# Designing a minibinder against MobC

The target is the plasmid mobilization relaxosome protein MobC from Varibaculum.

Target sequence: MSRRQPNARGSYTRVVKAKVTESDYEKITSAASRAGMSIAAWIVKRAATDPEVLQTIDVEGLAEAVTQLRIQQRTLAGMATNLNQLAHWANANENFPATAIQFTQVIDTQRQRCAEVVDALRELLP

Starting binder: MFEEELEEVIEILERFEDGYDELKEKIKDVKDSDDKEEKIKFLKDLIKFLKDSGKDIEETIEILE

Structure prediction before any mutation:
């Protein structure tokens, strides 16, 4: 019977917790150690993929990413509107540098949210 | 597989991060400037960046949904 070459398909990402027999624990620990991997990483690499488990992880990760992107989009749109109105006023009453600094805190939050979404999406990639 | 869609979304978001980091550095320079026209131009650039970024992020939502 022909064996497939090493798994060249995409990676699986999900932490699984399971209770195992002492005998299986010893086998898993030894194999992970020889491979230079954590027990969890080794289990993911060796275990058969449960399609429903993978689909659940994908759905939950994507749903959270979309939620964060919706918040970010609405925040940026609102800031652009408010800042545009402030720019009309600022031509007459120069307090622009202090106002721009105050907006920096809000924009920094959006920058961090964006970075967290990117990290989450990269975990879905092989 | 939707790997291409995820990469596209990531690229859009990383452009937002880079664009914001550049504007944040300019705030430091504009803050101390005496040039009123420079301050107004920066404000217009920031407003455009926020509007364009909002549209780009809306596009990422459409790609993921």
């Amino acid at each position: 019977m022909s064996r497939r070459q090493p798994n060249a398909r995409g990676s699986y990402t999900r932490v699984v917790k399971a209770k195992v027999t002492e005998s299986d624990y010893e086998k898993i620990t030894s194999a992970a150690s020889r491979a230079g991997m954590s027990i969890a990483a080794w289990i993911v690499k060796r275990a058969a993929t449960d399609p429903e488990v993978l689909q659940t992880i994908d759905v939950e990760g994507l749903a959270e990413a979309v939620t964060q992107l919706r918040i970010q989009q609405r925040t940026l749109a609102g800031m652009a509107t408010n800042l545009n109105q402030l720019a009309h006023w600022a031509n007459a009453n120069e307090n622009f540098p202090a106002t721009a600094i105050q907006f920096t805190q809000v924009i920094d939050t959006q920058r961090q949210r964006c970075a967290e979404v990117v990290d989450a999406l990269r975990e879905l990639l092989p | 597989m939707f790997e291409e869609e995820l990469e596209e979304v990531i690229e859009i978001l990383e452009r937002f991060e880079d664009g914001y980091d550049e504007l944040k550095e300019k705030i430091k320079d504009v803050k101390d400037s005496d040039d009123k026209e420079e301050k107004i131009k920066f404000l217009k650039d920031l407003i455009k960046f926020l509007k364009d970024s909002g549209k780009d992020i809306e596009e990422t939502i459409e790609i993921l949904e």

All structures are computed, and every outcome comes from comparing predicted interfaces rather than from measurement.

1. What happens on changing binder phenylalanine 16 to leucine, glutamate 17 to valine and lysine 39 to glutamine? On the target, the phenylalanine touches Leu76 and Cys114, the glutamate Arg111, Cys114 and Ala115, and the lysine Phe96. The combination is predicted to be beneficial and becomes the template for further substitutions. Leucine gives up Leu76, while valine and glutamine keep their predecessors' neighbors. Valine loses a hydrogen bond but may better suit this partly nonpolar patch.

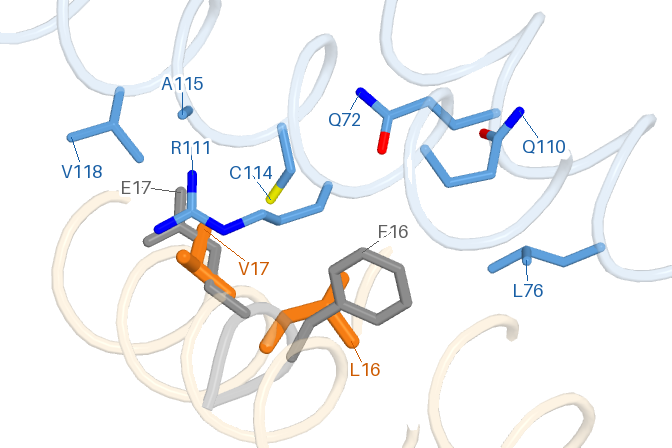
Glutamate 17 to valine and phenylalanine 16 to leucine (old gray, new orange), with target residues including Leu76, Arg111 and Cys114 in blue. The close-ups each come from a single predicted structure, whose polar contacts are dashed; the discussion ignores those that don't recur across predictions.

2. Is there room to change leucine 43 to phenylalanine and threonine 60 to phenylalanine? The leucine rests against target Phe96 and Phe103, and the threonine grazes Leu69. This pair is predicted to be deleterious. Binder Phe43 trades target Phe103 for Leu83 and Ala87, while binder Phe60 finds no lasting partner. The added bulk may disturb packing around Phe103.

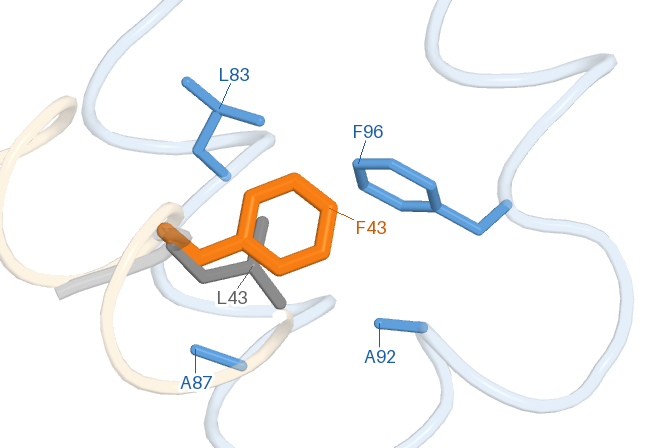
Leucine 43 to phenylalanine near target Leu83 and Phe96, with the old binder overlaid on the new pose.

3. How about lysine 36 to isoleucine, isoleucine 47 to methionine and glutamate 65 to glutamine? The lysine brushes target Asn93, the isoleucine meets Leu83 and Asn84, and the glutamate forms a salt bridge with Arg70. The predicted effect is neutral, so the template stays. Methionine keeps Asn84, and glutamine hydrogen bonds to Arg70, perhaps partly replacing the salt bridge.

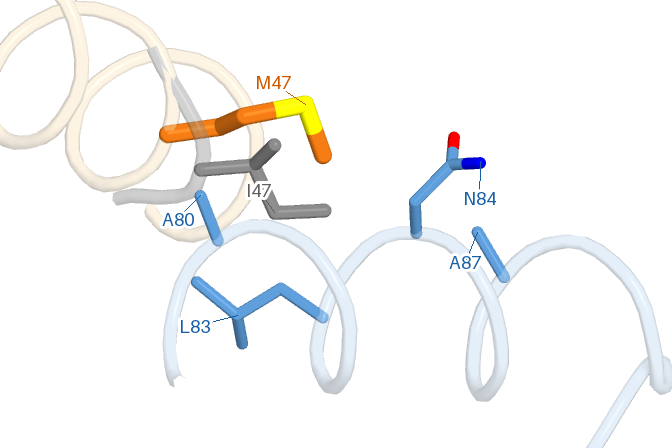
Isoleucine 47 to methionine beside target Leu83 and Asn84.

4. What follows from leucine 6 to tryptophan, isoleucine 27 to asparagine and isoleucine 40 to arginine? The first site contacts target Leu124 and Leu125, the second Ala100 and Phe103, and the third only skims Asn91. Together they are predicted to be damaging. New hydrogen bonds reach target Leu121, Thr104 and Asn91, but apparently cannot repay the packing lost at Phe103 and elsewhere.

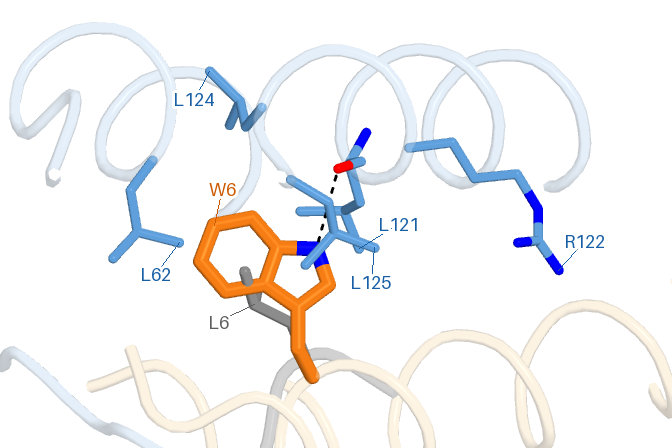
Leucine 6 to tryptophan near target Leu121 and Leu125, with the old binder overlaid on the new pose.

5. Does it matter if we change leucine 6 to isoleucine, leucine 46 to phenylalanine and threonine 60 to serine? The first leucine touches target Leu124 and Leu125, the second Leu83 and Phe103, and the threonine hardly reaches Leu69. These substitutions are predicted to be tolerated, and are not retained. Isoleucine adds target Leu121 and phenylalanine adds Met79 and Ile107; the contacts do not explain why no gain follows.

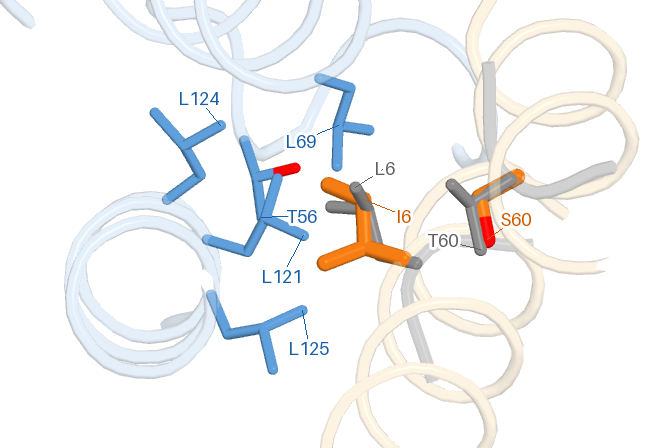
Leucine 6 to isoleucine and threonine 60 to serine, with target Leu69, Leu121 and Leu125.

6. What of valine 17 to proline, leucine 50 to methionine and glutamate 65 to aspartate? Valine covers target Arg111, Cys114 and Ala115, leucine meets Met79 and Ala80, and glutamate reaches Val66 and Arg70. The trial is predicted to be deleterious. Proline keeps only Arg111, aspartate keeps only Arg70, and methionine exchanges Ala80 for target Leu76 and Ile107. Proline, lacking a backbone hydrogen bond donor, plausibly distorts the binder's first helix.

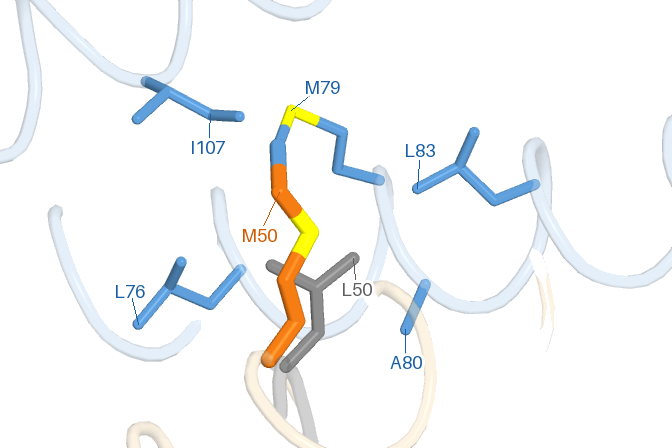
Leucine 50 to methionine among target Leu76, Met79 and Ile107.

7. How do lysine 51 to leucine and isoleucine 61 to asparagine fare? The lysine grazes target Ala80, while the isoleucine lies against Leu69 and Arg70. A damaging effect is predicted. Leucine settles onto Ala80, but asparagine abandons the isoleucine's partners to hydrogen bond with target Gln73. Lost nonpolar packing near the end of the binder's second helix is the likely cost.

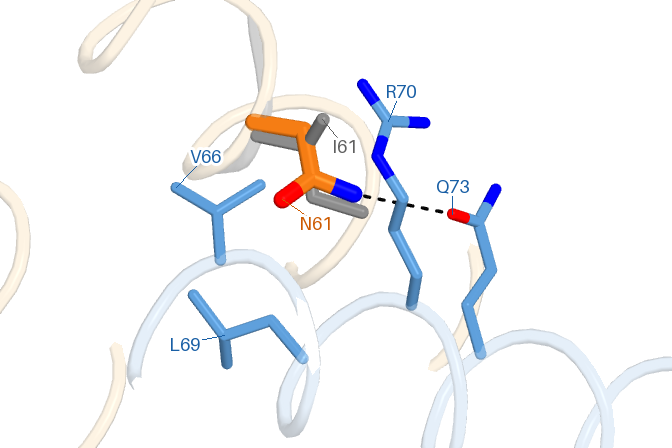
Isoleucine 61 to asparagine near target Leu69, Arg70 and Gln73, with the old binder overlaid on the new pose.

8. What comes of leucine 13 to glutamine with lysine 36 to methionine? The leucine sits among target Leu69, Cys114, Val117 and Val118; the lysine just brushes Asn93. The pair is predicted to be strongly deleterious. Glutamine retains only Val117 and hydrogen bonds to target Gln72, while other first-helix contacts disappear. With methionine still peripheral, a polar amide in a hydrophobic pocket is the likelier cause.

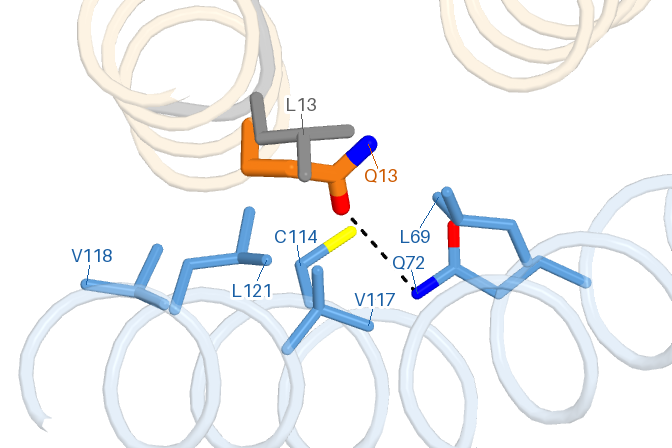
Leucine 13 to glutamine among target Leu69, Gln72 and Val117.

9. And isoleucine 10 to threonine with leucine 64 to glutamate? The isoleucine contacts target Leu121 and Arg122, and the leucine Leu62 and Val66. This is predicted to be damaging. Threonine keeps the old neighbors and adds target Leu125, but glutamate makes no stable contact, probably because its charge suits that nonpolar surface poorly.

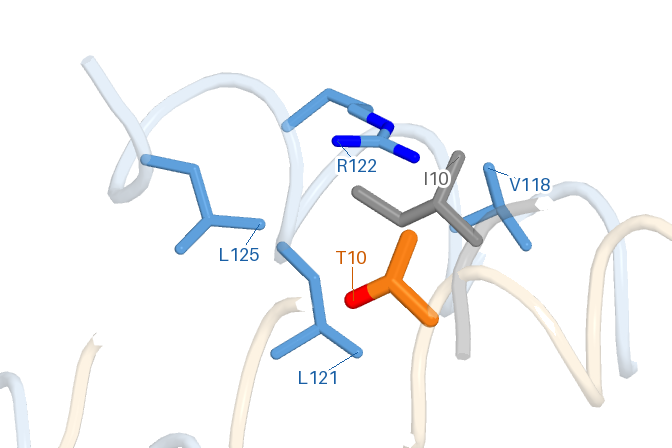
Isoleucine 10 to threonine beside target Leu121, Arg122 and Leu125.

10. What if we change leucine 13 to alanine, valine 17 to glutamine and lysine 31 to valine? Leucine fills the pocket by target Val117, valine spans Arg111, Cys114 and Ala115, and lysine skims Phe96. The set is predicted to be neutral, leaving the template unchanged. Alanine scarcely reaches the pocket and glutamine loses Ala115, but binder Ile10 picks up target Val118 and the new valine meets Phe96. These gains may compensate, and underfilling the pocket may cost less than putting a polar group there.

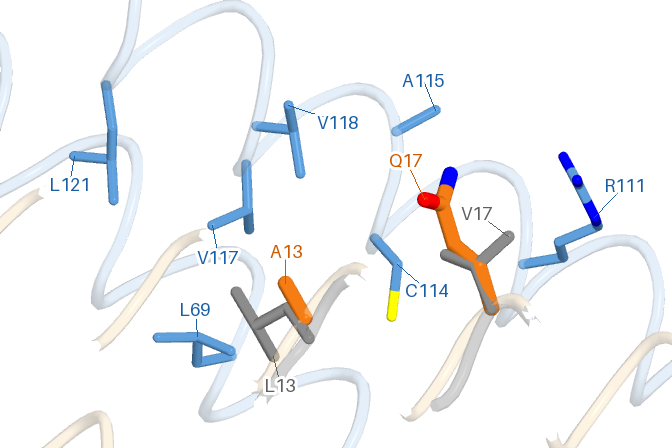
Valine 17 to glutamine and leucine 13 to alanine, with target Arg111, Cys114 and Val118.

11. Where do tyrosine 20 to histidine, leucine 43 to methionine and glutamate 65 to aspartate lead? Tyrosine touches target Ile107, Gln110 and Arg111, leucine Phe96 and Phe103, and glutamate Val66 and Arg70. They are predicted to be tolerated, without displacing the template. Histidine and flexible methionine preserve the old partners, and aspartate keeps the Arg70 salt bridge, which probably explains the similar result.

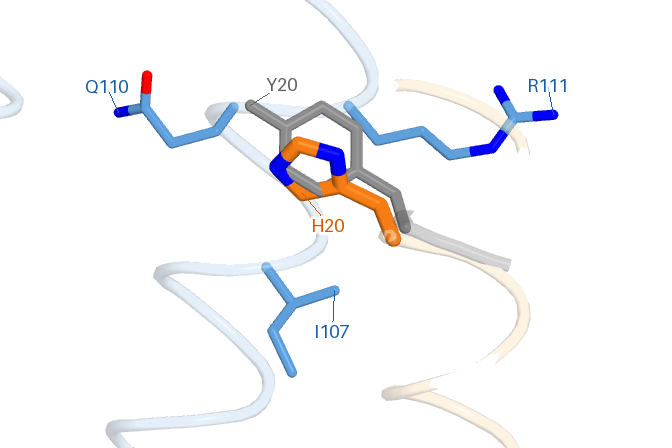
Tyrosine 20 to histidine near target Ile107, Gln110 and Arg111, with the old binder overlaid on the new pose.

12. How does leucine 46 to phenylalanine behave alongside isoleucine 47 to leucine? Both old residues contact target Leu83, the first also touching Phe103 and the second Asn84. This pairing is predicted to be advantageous and becomes the template. The ring spans target Met79, Leu83, Phe103 and Ile107, the new leucine moves to Ala80, and binder Tyr20 gains a hydrogen bond to target Gln72. The same ring brought no gain in trial 5, so the benefit may depend on its neighbor.

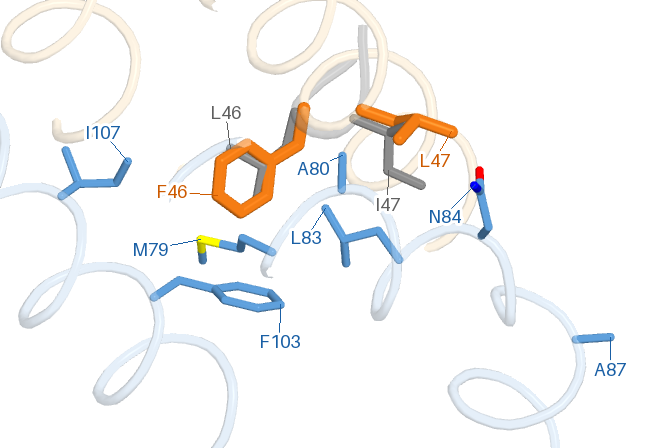
Leucine 46 to phenylalanine and isoleucine 47 to leucine, with target Met79, Ala80, Leu83 and Phe103.

13. What results from leucine 13 to glutamate, tyrosine 20 to histidine and leucine 47 to alanine? The first leucine occupies the target's Val117 pocket, the tyrosine's partners now include target Gln72 and Leu76, and the second leucine meets Ala80. The predicted outcome is deleterious. Glutamate holds only Val117, histidine loses Gln72 and Leu76, and alanine touches target Leu83 instead. Charge in the pocket is a likely culprit, though the other losses may contribute.

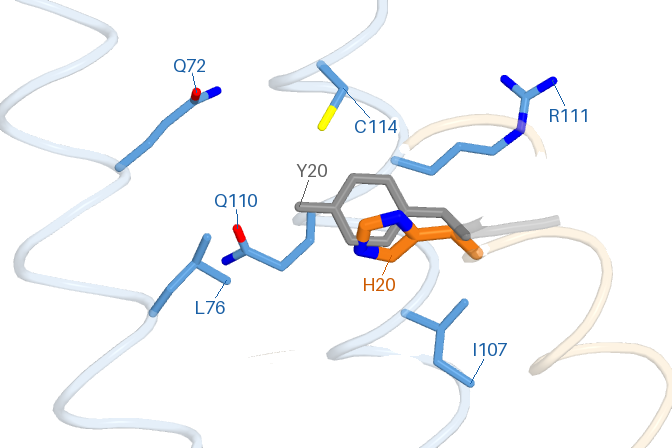
Tyrosine 20 to histidine with target Gln72, Leu76 and Ile107.

14. Do phenylalanine 2 to asparagine and glutamine 39 to isoleucine make a difference? The originals touch target Ile57 and Phe96, respectively. The change is predicted to be neutral and is set aside. Asparagine loses contact while isoleucine stays on Phe96, suggesting that these sites are undemanding.

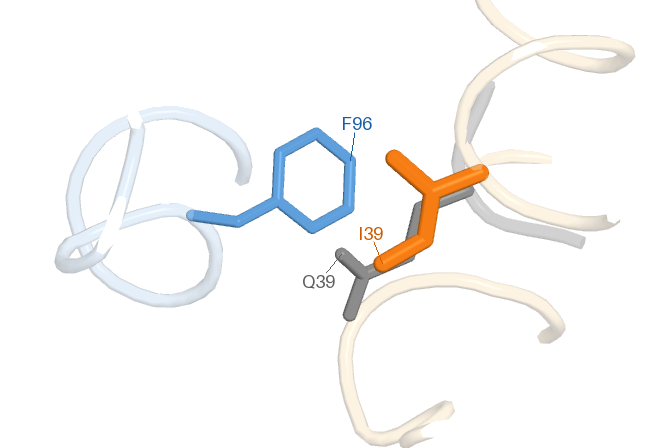
Glutamine 39 to isoleucine beside target Phe96.

15. What about leucine 6 to isoleucine, leucine 23 to methionine and lysine 31 to isoleucine? The first leucine meets target Leu124 and Leu125, the second Ile107, and the lysine grazes Phe96, Pro97 and Ala100. The substitutions are predicted to be tolerated, and the template stands. The isoleucines gain packing against target Leu121, Pro97, Ala100 and Ile101, perhaps offset as methionine leaves Ile107 and binder Tyr20 loses its hydrogen bond.

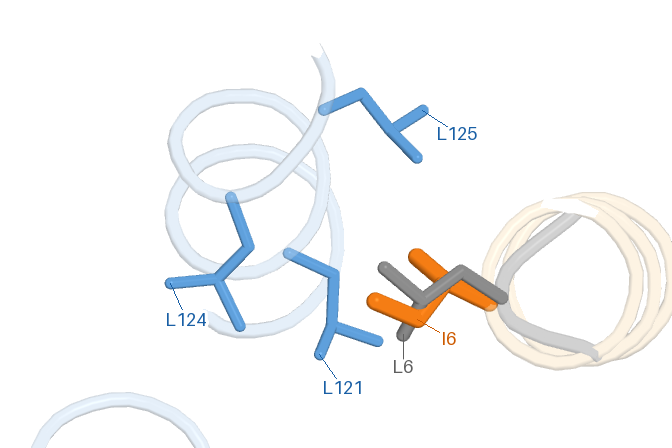
Leucine 6 to isoleucine among target Leu121, Leu124 and Leu125.

16. How do valine 17 to isoleucine and aspartate 56 to serine compare with the template? Valine lies against target Arg111, Cys114 and Ala115, while aspartate has no regular partner. The pair is predicted to be neutral and is not kept. Isoleucine meets the same residues and serine stays free, so the interface probably changes little.

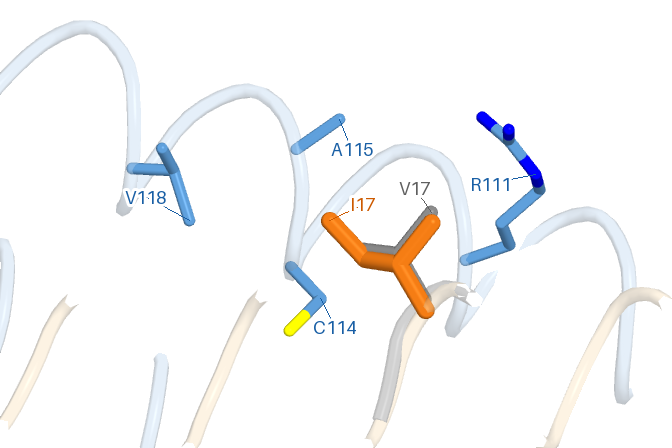
Valine 17 to isoleucine beside target Arg111, Cys114 and Ala115.

The best design is the template from trial 12, with a confidently predicted interface that ranks far above the starting one. It carries Leu16, Val17 and Gln39 from trial 1, plus Phe46 and Leu47.

Final binder: MFEEELEEVIEILERLVDGYDELKEKIKDVKDSDDKEEQIKFLKDFLKFLKDSGKDIEETIEILE

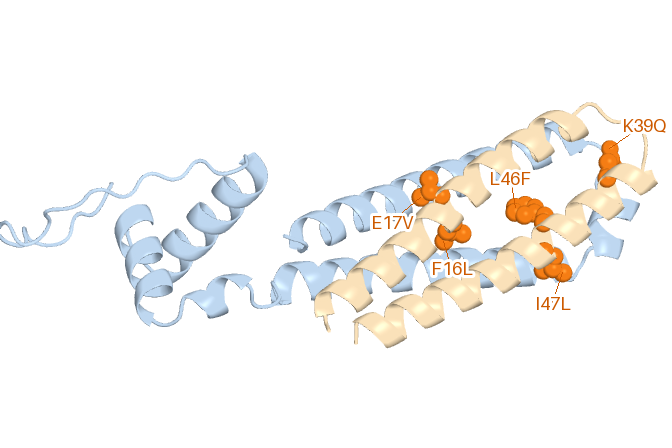
The final complex, with the target pale blue, the binder pale orange and side chains that differ from the start as orange spheres.

The predictions favor two helices presenting a long hydrophobic face to MobC, although every trial combined substitutions, so individual preferences are inferred. On the binder's first helix, Leu6 and Ile10 cover target Leu121, Leu124 and Leu125, and binder position 13 needs a nonpolar side chain for the pocket by target Val117. Valine or isoleucine suits binder position 17, and Tyr20 links target Gln72 and Leu76 with Ile107.

On the second helix, the predictions favor leucine or methionine at 43 against target Phe96 and Phe103, the binder pair Phe46 and Leu47, and aliphatic residues at 61 and 64. Binder Glu14, Asp21, Lys24 and Glu65 add salt bridges to target Arg122, Arg111, Asp108 and Arg70, respectively, though position 65 appears flexible, as do 2, 31 and 39.

The choices to avoid in the binder are glutamine or glutamate at 13, proline at 17, phenylalanine at 43 and 60 together, and polar replacements at 27, 61 and 64. In these models, a new hydrogen bond does not appear to repay the loss of well-placed hydrophobic packing.